Fitting a minibinder to a GrpB family protein

How does a small helical protein hold on to a surface crowded with charges of both signs? The site on this target, a GrpB family protein from Halobacteria, mixes arginines and glutamates with aromatic and aliphatic side chains. Any polar group that a binder covers gives up some of its water, and the new contacts have to repay that cost.

The target sequence is: MPESTVEIVDYDPAWPTLFEREAERMRAVVDDHVVSIEHVGSTAVPGLAAKPIVDVCPVIEDADGVRTVSDLLDDAGWPRARERGDAWVEHQRVADSGQEYNVRVRPREVAIERYLLVREYLRAHPDARDEYARIKRGAAETYPDDVERYTLAKSGTVERIRERAREAGYADRIDL

The starting binder, 70 residues with three helices, is: GLSPREVRQILEISEALLAVLDRRHAAGGMSAASRVDFAEVKRTYRAFRADPTDRNRKLVIDAAIAFGEF

Folding the sequences together gives this model.
Amino acid sequence: MPESTVEIVDYDPAWPTLFEREAERMRAVVDDHVVSIEHVGSTAVPGLAAKPIVDVCPVIEDADGVRTVSDLLDDAGWPRARERGDAWVEHQRVADSGQEYNVRVRPREVAIERYLLVREYLRAHPDARDEYARIKRGAAETYPDDVERYTLAKSGTVERIRERAREAGYADRIDL
Amino acid sequence: GLSPREVRQILEISEALLAVLDRRHAAGGMSAASRVDFAEVKRTYRAFRADPTDRNRKLVIDAAIAFGEF
């Protein structure tokens, strides 16, 4: 099996535009079934170095709608990549340009807890953003050929950021 | 099979995550969804530690990776 290389690049200001185009394409398929489509992950934070893969989160009111949205996405050109239980599904797409997208179908409460708290905190705290970039580069150096171990290695840091965001009241500021 | 080095790496980074989650749980700020995921990381970590098969590796990684997806 070929190994995946973990590459961290400087923030690309095109990422928000790439997200908006992908979200619009996705709305054509799933708009009746989602609360919102959110730009998540590190590419959603201006100035944050990241893997150049745009993370998109179709937010579902609750877990009951996850399978419906996932089936629609799979049929429409976002192949299903991973799933765990009935409320956690991930899809992937590679555009003709070579641009990669991860699609994380999540219930509202999960999207807020996992992604939106961290996004809002890092958008508002450049020092934390820059420290997180350094930690990601270190994890990528340690696990350059294993995206799963890379992601696991930074998980404690992401959880600490989430804790700070919750303590600072960011959960009350998010309205989907 | 997994090499002893790969097993050690997965155990070490899972333990680092669990230490953070333990502190957060003790502090009382963990959502219901996070408590369920935390319990699953504990369960799958223990299974992998006891029997480090590739199947048990995948289970602990799948349970834990949700905390690092950013």

All the structures and binding outcomes described here are computed, and none is measured. Each candidate makes one swap in the working design, the best binder up to that point, and is compared with it.

What does Leu17Thr, in the binder's first helix, do to binding?

Prediction: Modelled affinity decreases sharply, and the starting binder remains the working design. Leucine rests against target Ser155, whereas threonine finds no lasting partner. Binder Glu6 and Ile10 also lose their contacts with target Arg149. A shorter, more polar side chain probably fills this space poorly.

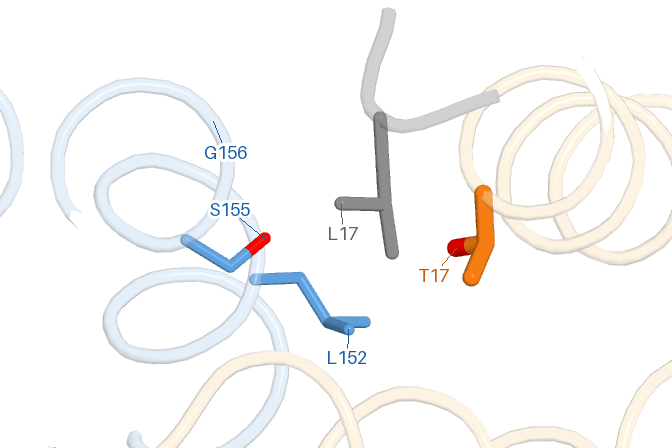
Leu17Thr near target Leu152, Ser155 and Gly156, with the old side chain in gray, the new one in orange and target residues in blue. The close-ups each come from a single predicted structure, whose polar contacts are dashed; some don't hold up in repeat predictions, and the text doesn't count them.

What happens when Glu69Asn removes a charge from the binder's C-terminal tail?

Prediction: Computed affinity decreases, so Glu69 stays. Glutamate forms salt bridges with target Arg104 and Arg106, hydrogen bonds to Tyr115 and lies against Trp88. Asparagine keeps only a packing contact with Arg104. Losing the attraction to the arginines seems to outweigh any relief from the like charge of target Glu90.

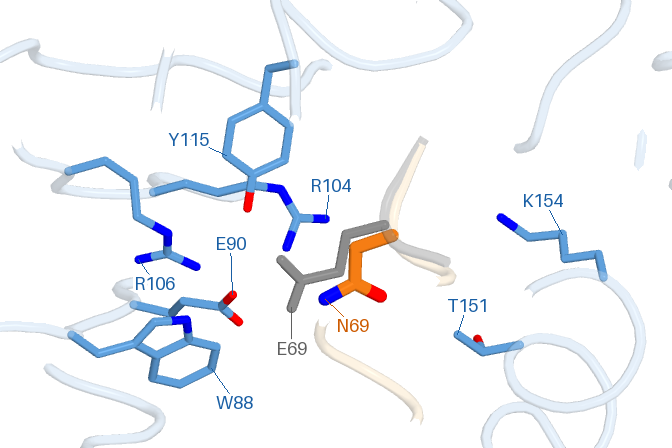
Glu69Asn among target Trp88, Glu90, Arg104, Arg106 and Tyr115.

How does the third helix respond to the smaller side chain of Ile65Ala?

Prediction: Expected affinity is about the same, and the swap is not kept. Isoleucine touches target Glu148 and Thr151, while alanine only grazes Arg82. The isoleucine contacts may be worth little, or a new hydrogen bond from the backbone of binder Ala66 to target Arg114 may make up for them.

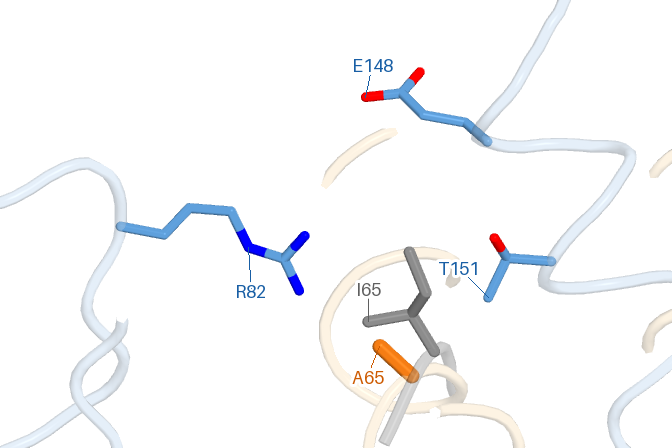
Ile65Ala with target Arg82, Glu148 and Thr151.

One turn earlier in that helix, what comes of Ile61Met?

Prediction: There is little change in computed affinity, and Ile61 remains. The flexible methionine keeps isoleucine's contact with target Glu148 and also reaches Arg149 and Leu152. Touching more of the target does not necessarily improve a design.

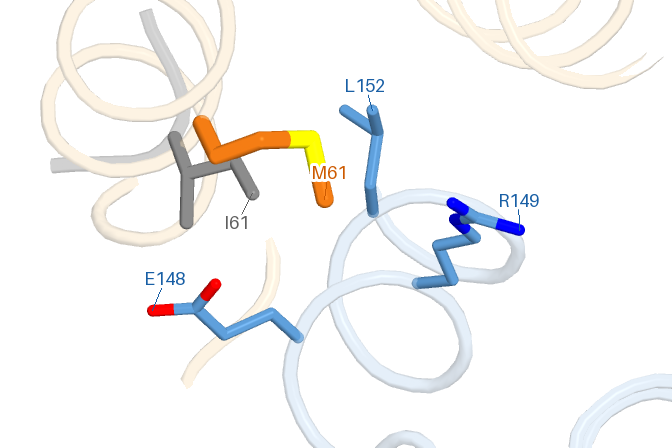
Ile61Met beside target Glu148, Arg149 and Leu152.

What is the effect of Ala66Val, near the end of the third helix?

Prediction: Modelled affinity increases, and this candidate becomes the working design. Alanine only brushes target Arg84, Trp88 and Arg114, but valine settles against Trp88. Its extra methyl groups probably cover part of the indole ring, a good partner for a nonpolar side chain. The gain comes even though binder Ile65 loses touch with target Glu148.

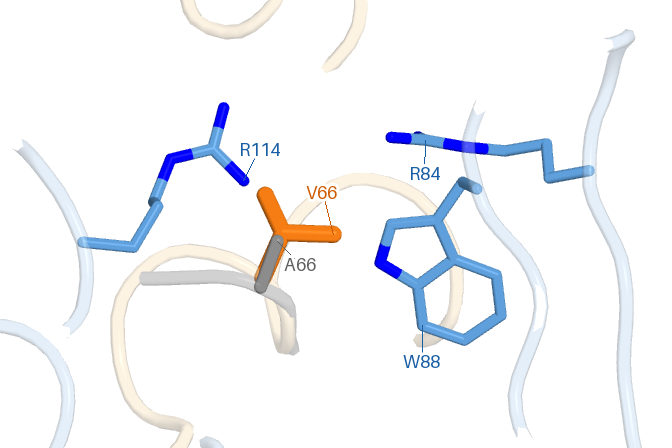
Ala66Val with target Arg84, Trp88 and Arg114.

How does Ser31Ile fare in the loop between the binder's first two helices?

Prediction: The swap increases computed affinity and joins Val66 in the working design. Serine hardly reaches target Glu113, whereas isoleucine lies across Glu109, Val110 and Glu113. Glutamates have nonpolar stems, and together with the valine these plausibly make a small hydrophobic patch. Elsewhere, binder Arg24 gains a salt bridge to target Glu113 and the first helix loses contacts with target Arg149, so the effect may not be purely local.

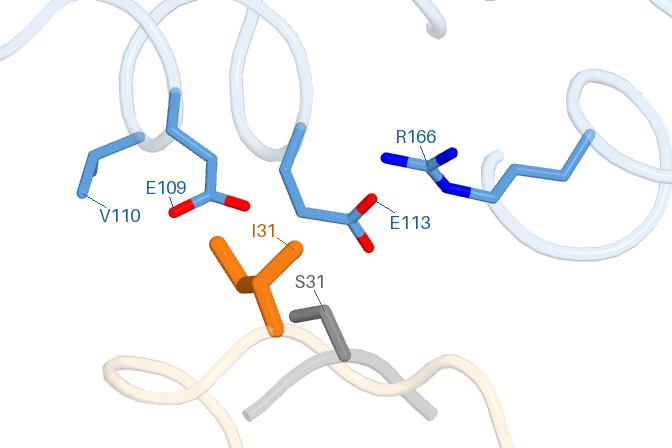
Ser31Ile near target Glu109, Val110, Glu113 and Arg166.

What if Ile65Tyr puts an aromatic ring on the third helix?

Prediction: Expected affinity holds roughly level, and Ile65 stays. In the working design isoleucine touches target Thr151. Tyrosine keeps that contact, adds Arg82 and Trp88, and hydrogen bonds to Arg104, so the contacts alone do not explain the lack of gain. Since alanine is also neutral, this position appears tolerant of size.

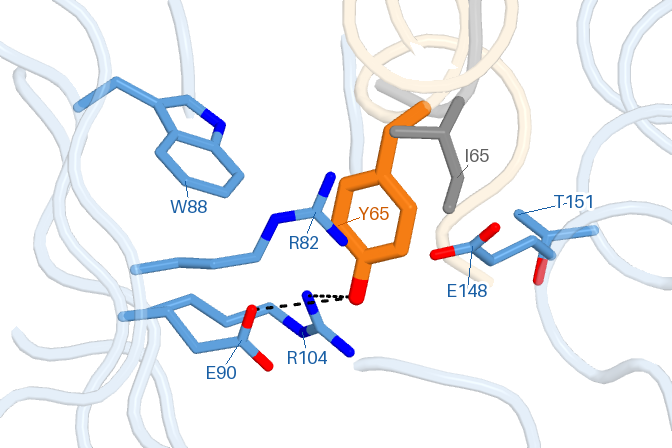
Ile65Tyr among target Arg82, Trp88, Arg104 and Thr151.

At the end of the third helix, what does Phe67Arg do by exchanging a ring for a charge?

Prediction: A decrease in modelled affinity leaves Phe67 in place. Phenylalanine leans on target Glu159. Arginine forms salt bridges with target Glu113 and Glu159, but also brings its charge close to Arg114 and Arg162. The backbone hydrogen bond to Arg162 survives. Repulsion and the loss of the ring's packing may together cost more than the new bridges return.

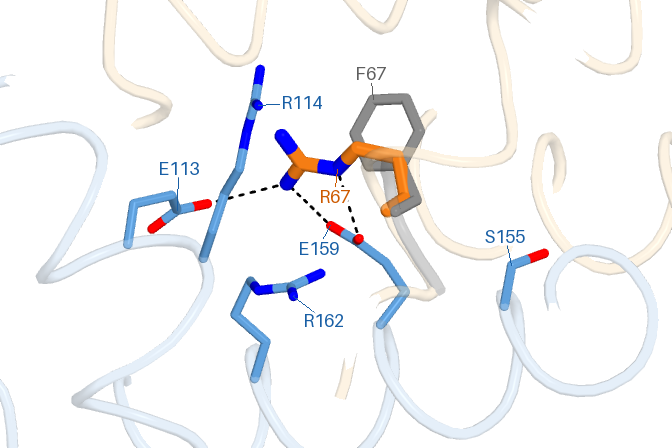
Phe67Arg with target Glu113, Arg114, Glu159 and Arg162.

Back in the first helix, how does Leu17Ala compare with the working design?

Prediction: Computed affinity decreases by a large margin, and the swap is dropped. Leucine now spans target Ser155, Gly156 and Glu159, while alanine merely skims Leu152 and Ser155. Glycine has no side chain and leaves room on a helix surface, which leucine probably fills. Alanine is nonpolar and favors helices, so those traits alone seem insufficient here.

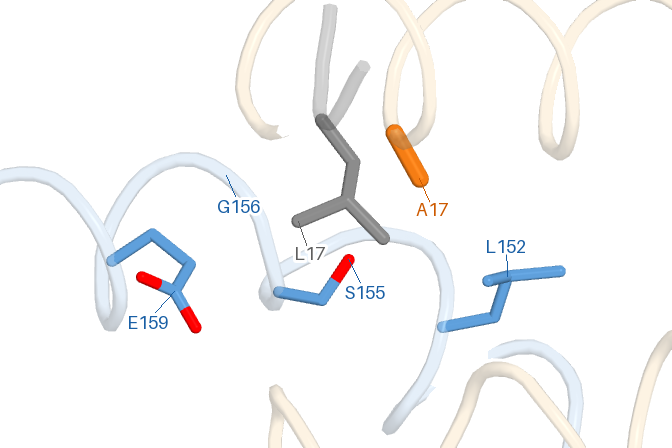
Leu17Ala facing target Leu152, Ser155, Gly156 and Glu159.

What follows when Ile13His places a polar ring in the first helix?

Prediction: Expected affinity increases, and His13 is carried forward with Ile31 and Val66. Histidine preserves isoleucine's contacts with target Leu152 and Ala153, and it both rests against and hydrogen bonds to Tyr143. Nearby, binder Gln9 gains contacts with target Tyr143 and Arg149, and binder Ile10 meets target Leu152. A ring that can pack and hydrogen bond seems well suited to this partly polar spot.

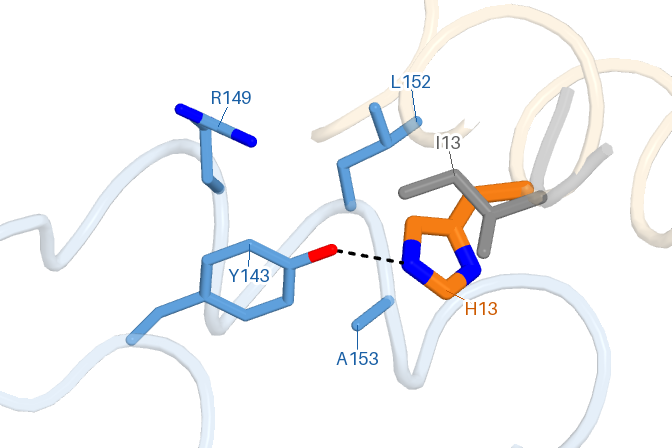
Ile13His with target Tyr143, Arg149, Leu152 and Ala153.

Toward the far end of the same helix, what does Arg23Val bring?

Prediction: Modelled affinity decreases greatly, though the candidate cannot be placed on the target with any certainty. Arg23 is retained. In the working design it forms a salt bridge with target Glu163, which valine cannot make. That loss may contribute, as may valine's weaker preference for helices, but without a reliable structure the cause stays open.

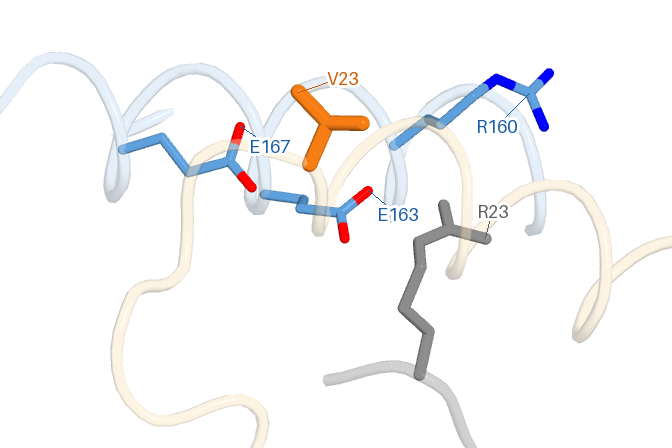
Arg23Val, overlaid on the working design's pose, near target Arg160, Glu163 and Glu167.

How does the middle of the first helix take Leu17His?

Prediction: The decrease in computed affinity is large, and Leu17 stays. Histidine still touches target Ser155 and Glu159 and adds a hydrogen bond to Ser155, but it loses Gly156. Taken with threonine and alanine, this suggests a need for leucine's combination of size, shape and nonpolar surface, which a hydrogen bond does not replace.

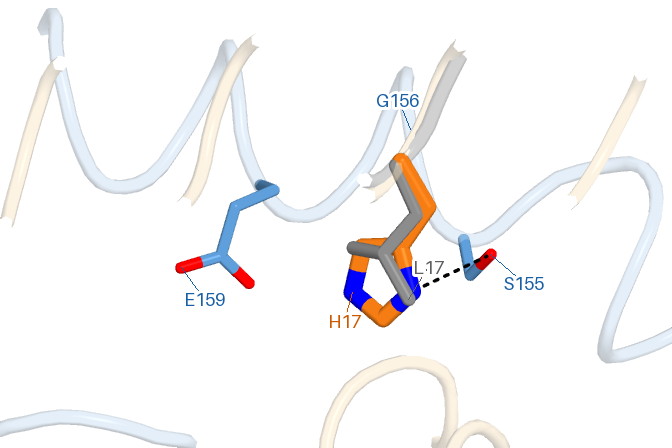
Leu17His beside target Ser155, Gly156 and Glu159.

In the tail, what results when Glu69Asp shortens the side chain and keeps its charge?

Prediction: Expected affinity is essentially unchanged, so the working design keeps Glu69. Aspartate holds the salt bridge to target Arg104, gives up the one to Arg106, and gains packing and a hydrogen bond with Tyr115. Set beside the asparagine result, this implies that negative charge matters more than exact length.

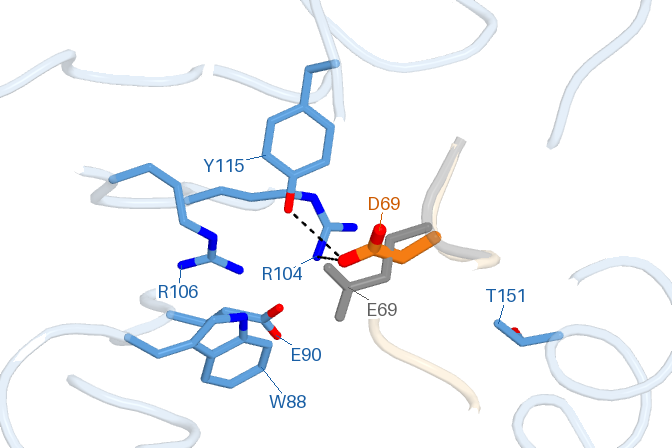
Glu69Asp among target Glu90, Arg104, Arg106 and Tyr115.

Early in the first helix, what is the effect of adding a charge with Gln9Glu?

Prediction: Modelled affinity stays about where it is, and the swap is not adopted. Glutamine lies against target Tyr143 and hydrogen bonds to Arg149. Glutamate makes a salt bridge with Arg149 and a hydrogen bond with Tyr143, while binder His13 loses its own hydrogen bond to that tyrosine. The gains and losses may simply cancel.

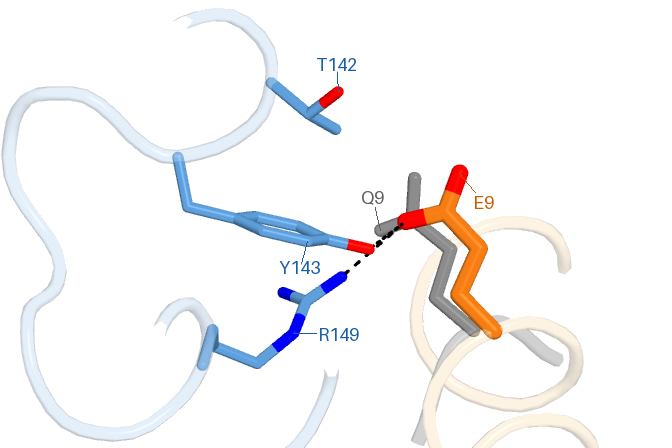
Gln9Glu with target Thr142, Tyr143 and Arg149.

What does the longer acid of Asp62Glu do in the third helix?

Prediction: No clear shift appears in computed affinity, and Asp62 remains. Aspartate sits near the like charge of target Glu148. Glutamate avoids that neighbor but makes only glancing contact with target Arg84. The repulsion is presumably mild, with little to gain from removing it.

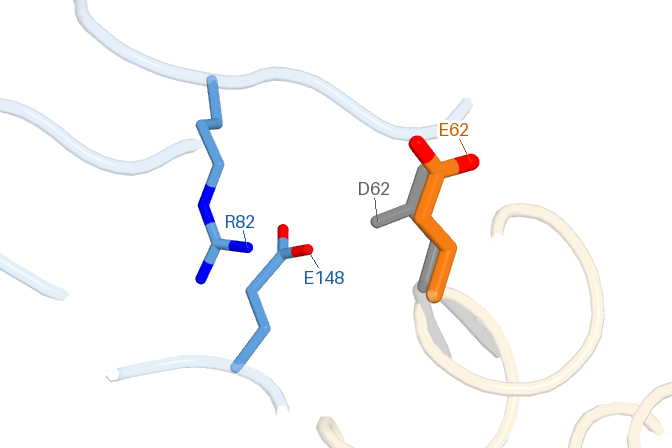
Asp62Glu near target Arg82 and Glu148.

How does Phe38His, in the second helix, affect the design?

Prediction: Expected affinity is much the same, and Phe38 stays. Neither side chain makes a sustained contact with the target, which is consistent with the neutral outcome.

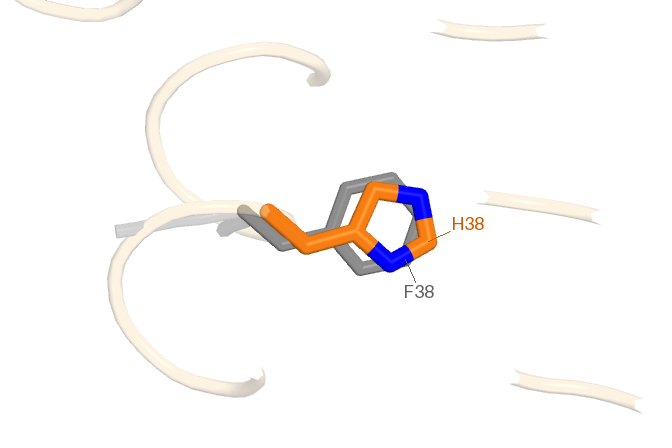
Phe38His, with no target residue close enough to be drawn.

The best design overall is Ile13His/Ser31Ile/Ala66Val. Its predicted affinity shows a large increase over the start, and its interface is modelled with confidence.

Its sequence is: GLSPREVRQILEHSEALLAVLDRRHAAGGMIAASRVDFAEVKRTYRAFRADPTDRNRKLVIDAAIVFGEF

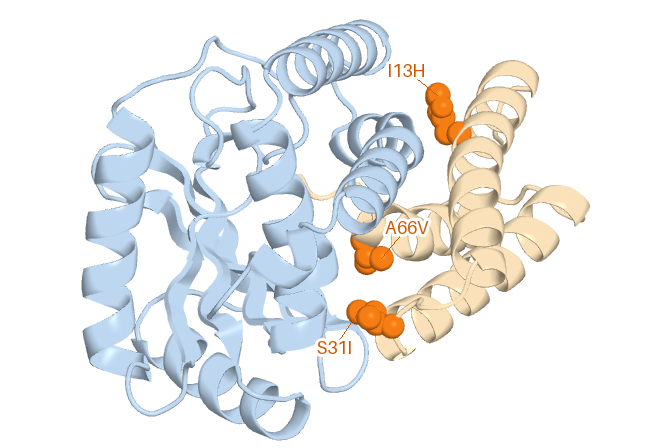
The whole final complex, with the target in pale blue, the binder in pale orange and the side chains of Ile13His/Ser31Ile/Ala66Val as orange spheres.

What, then, does this target want from a binder? Along the binder's first helix, the predictions favor leucine at position 17 against target Ser155, Gly156 and Glu159, and histidine at 13 beside target Tyr143. They also favor arginine at 23 opposite target Glu163, although the reason is less certain. Branched nonpolar side chains suit binder position 31, over target Val110 and the neighboring glutamates, and position 66, against target Trp88. Near the binder's C-terminus, phenylalanine is preferred to arginine at 67, and either acid serves at 69 to pair with target Arg104.

Other binder residues contribute contacts in the model but are never swapped, so their importance is untested. Phe70 sits in a pocket that includes target Val45, Tyr115, Val118 and Leu122. Binder Arg24 bridges to target Glu113 and Glu159, and binder Asp37 to target Arg84 and Arg114.

The predictions argue against a small or polar residue at binder position 17, valine at 23, a positive charge at 67 and loss of the negative charge at 69. The swaps tried at 9, 38, 61, 62 and 65 make little difference, even when they add contacts. On this highly charged surface, the predicted gains come from side chains that fit against exposed rings and nonpolar patches, while an added salt bridge is no guarantee of improvement.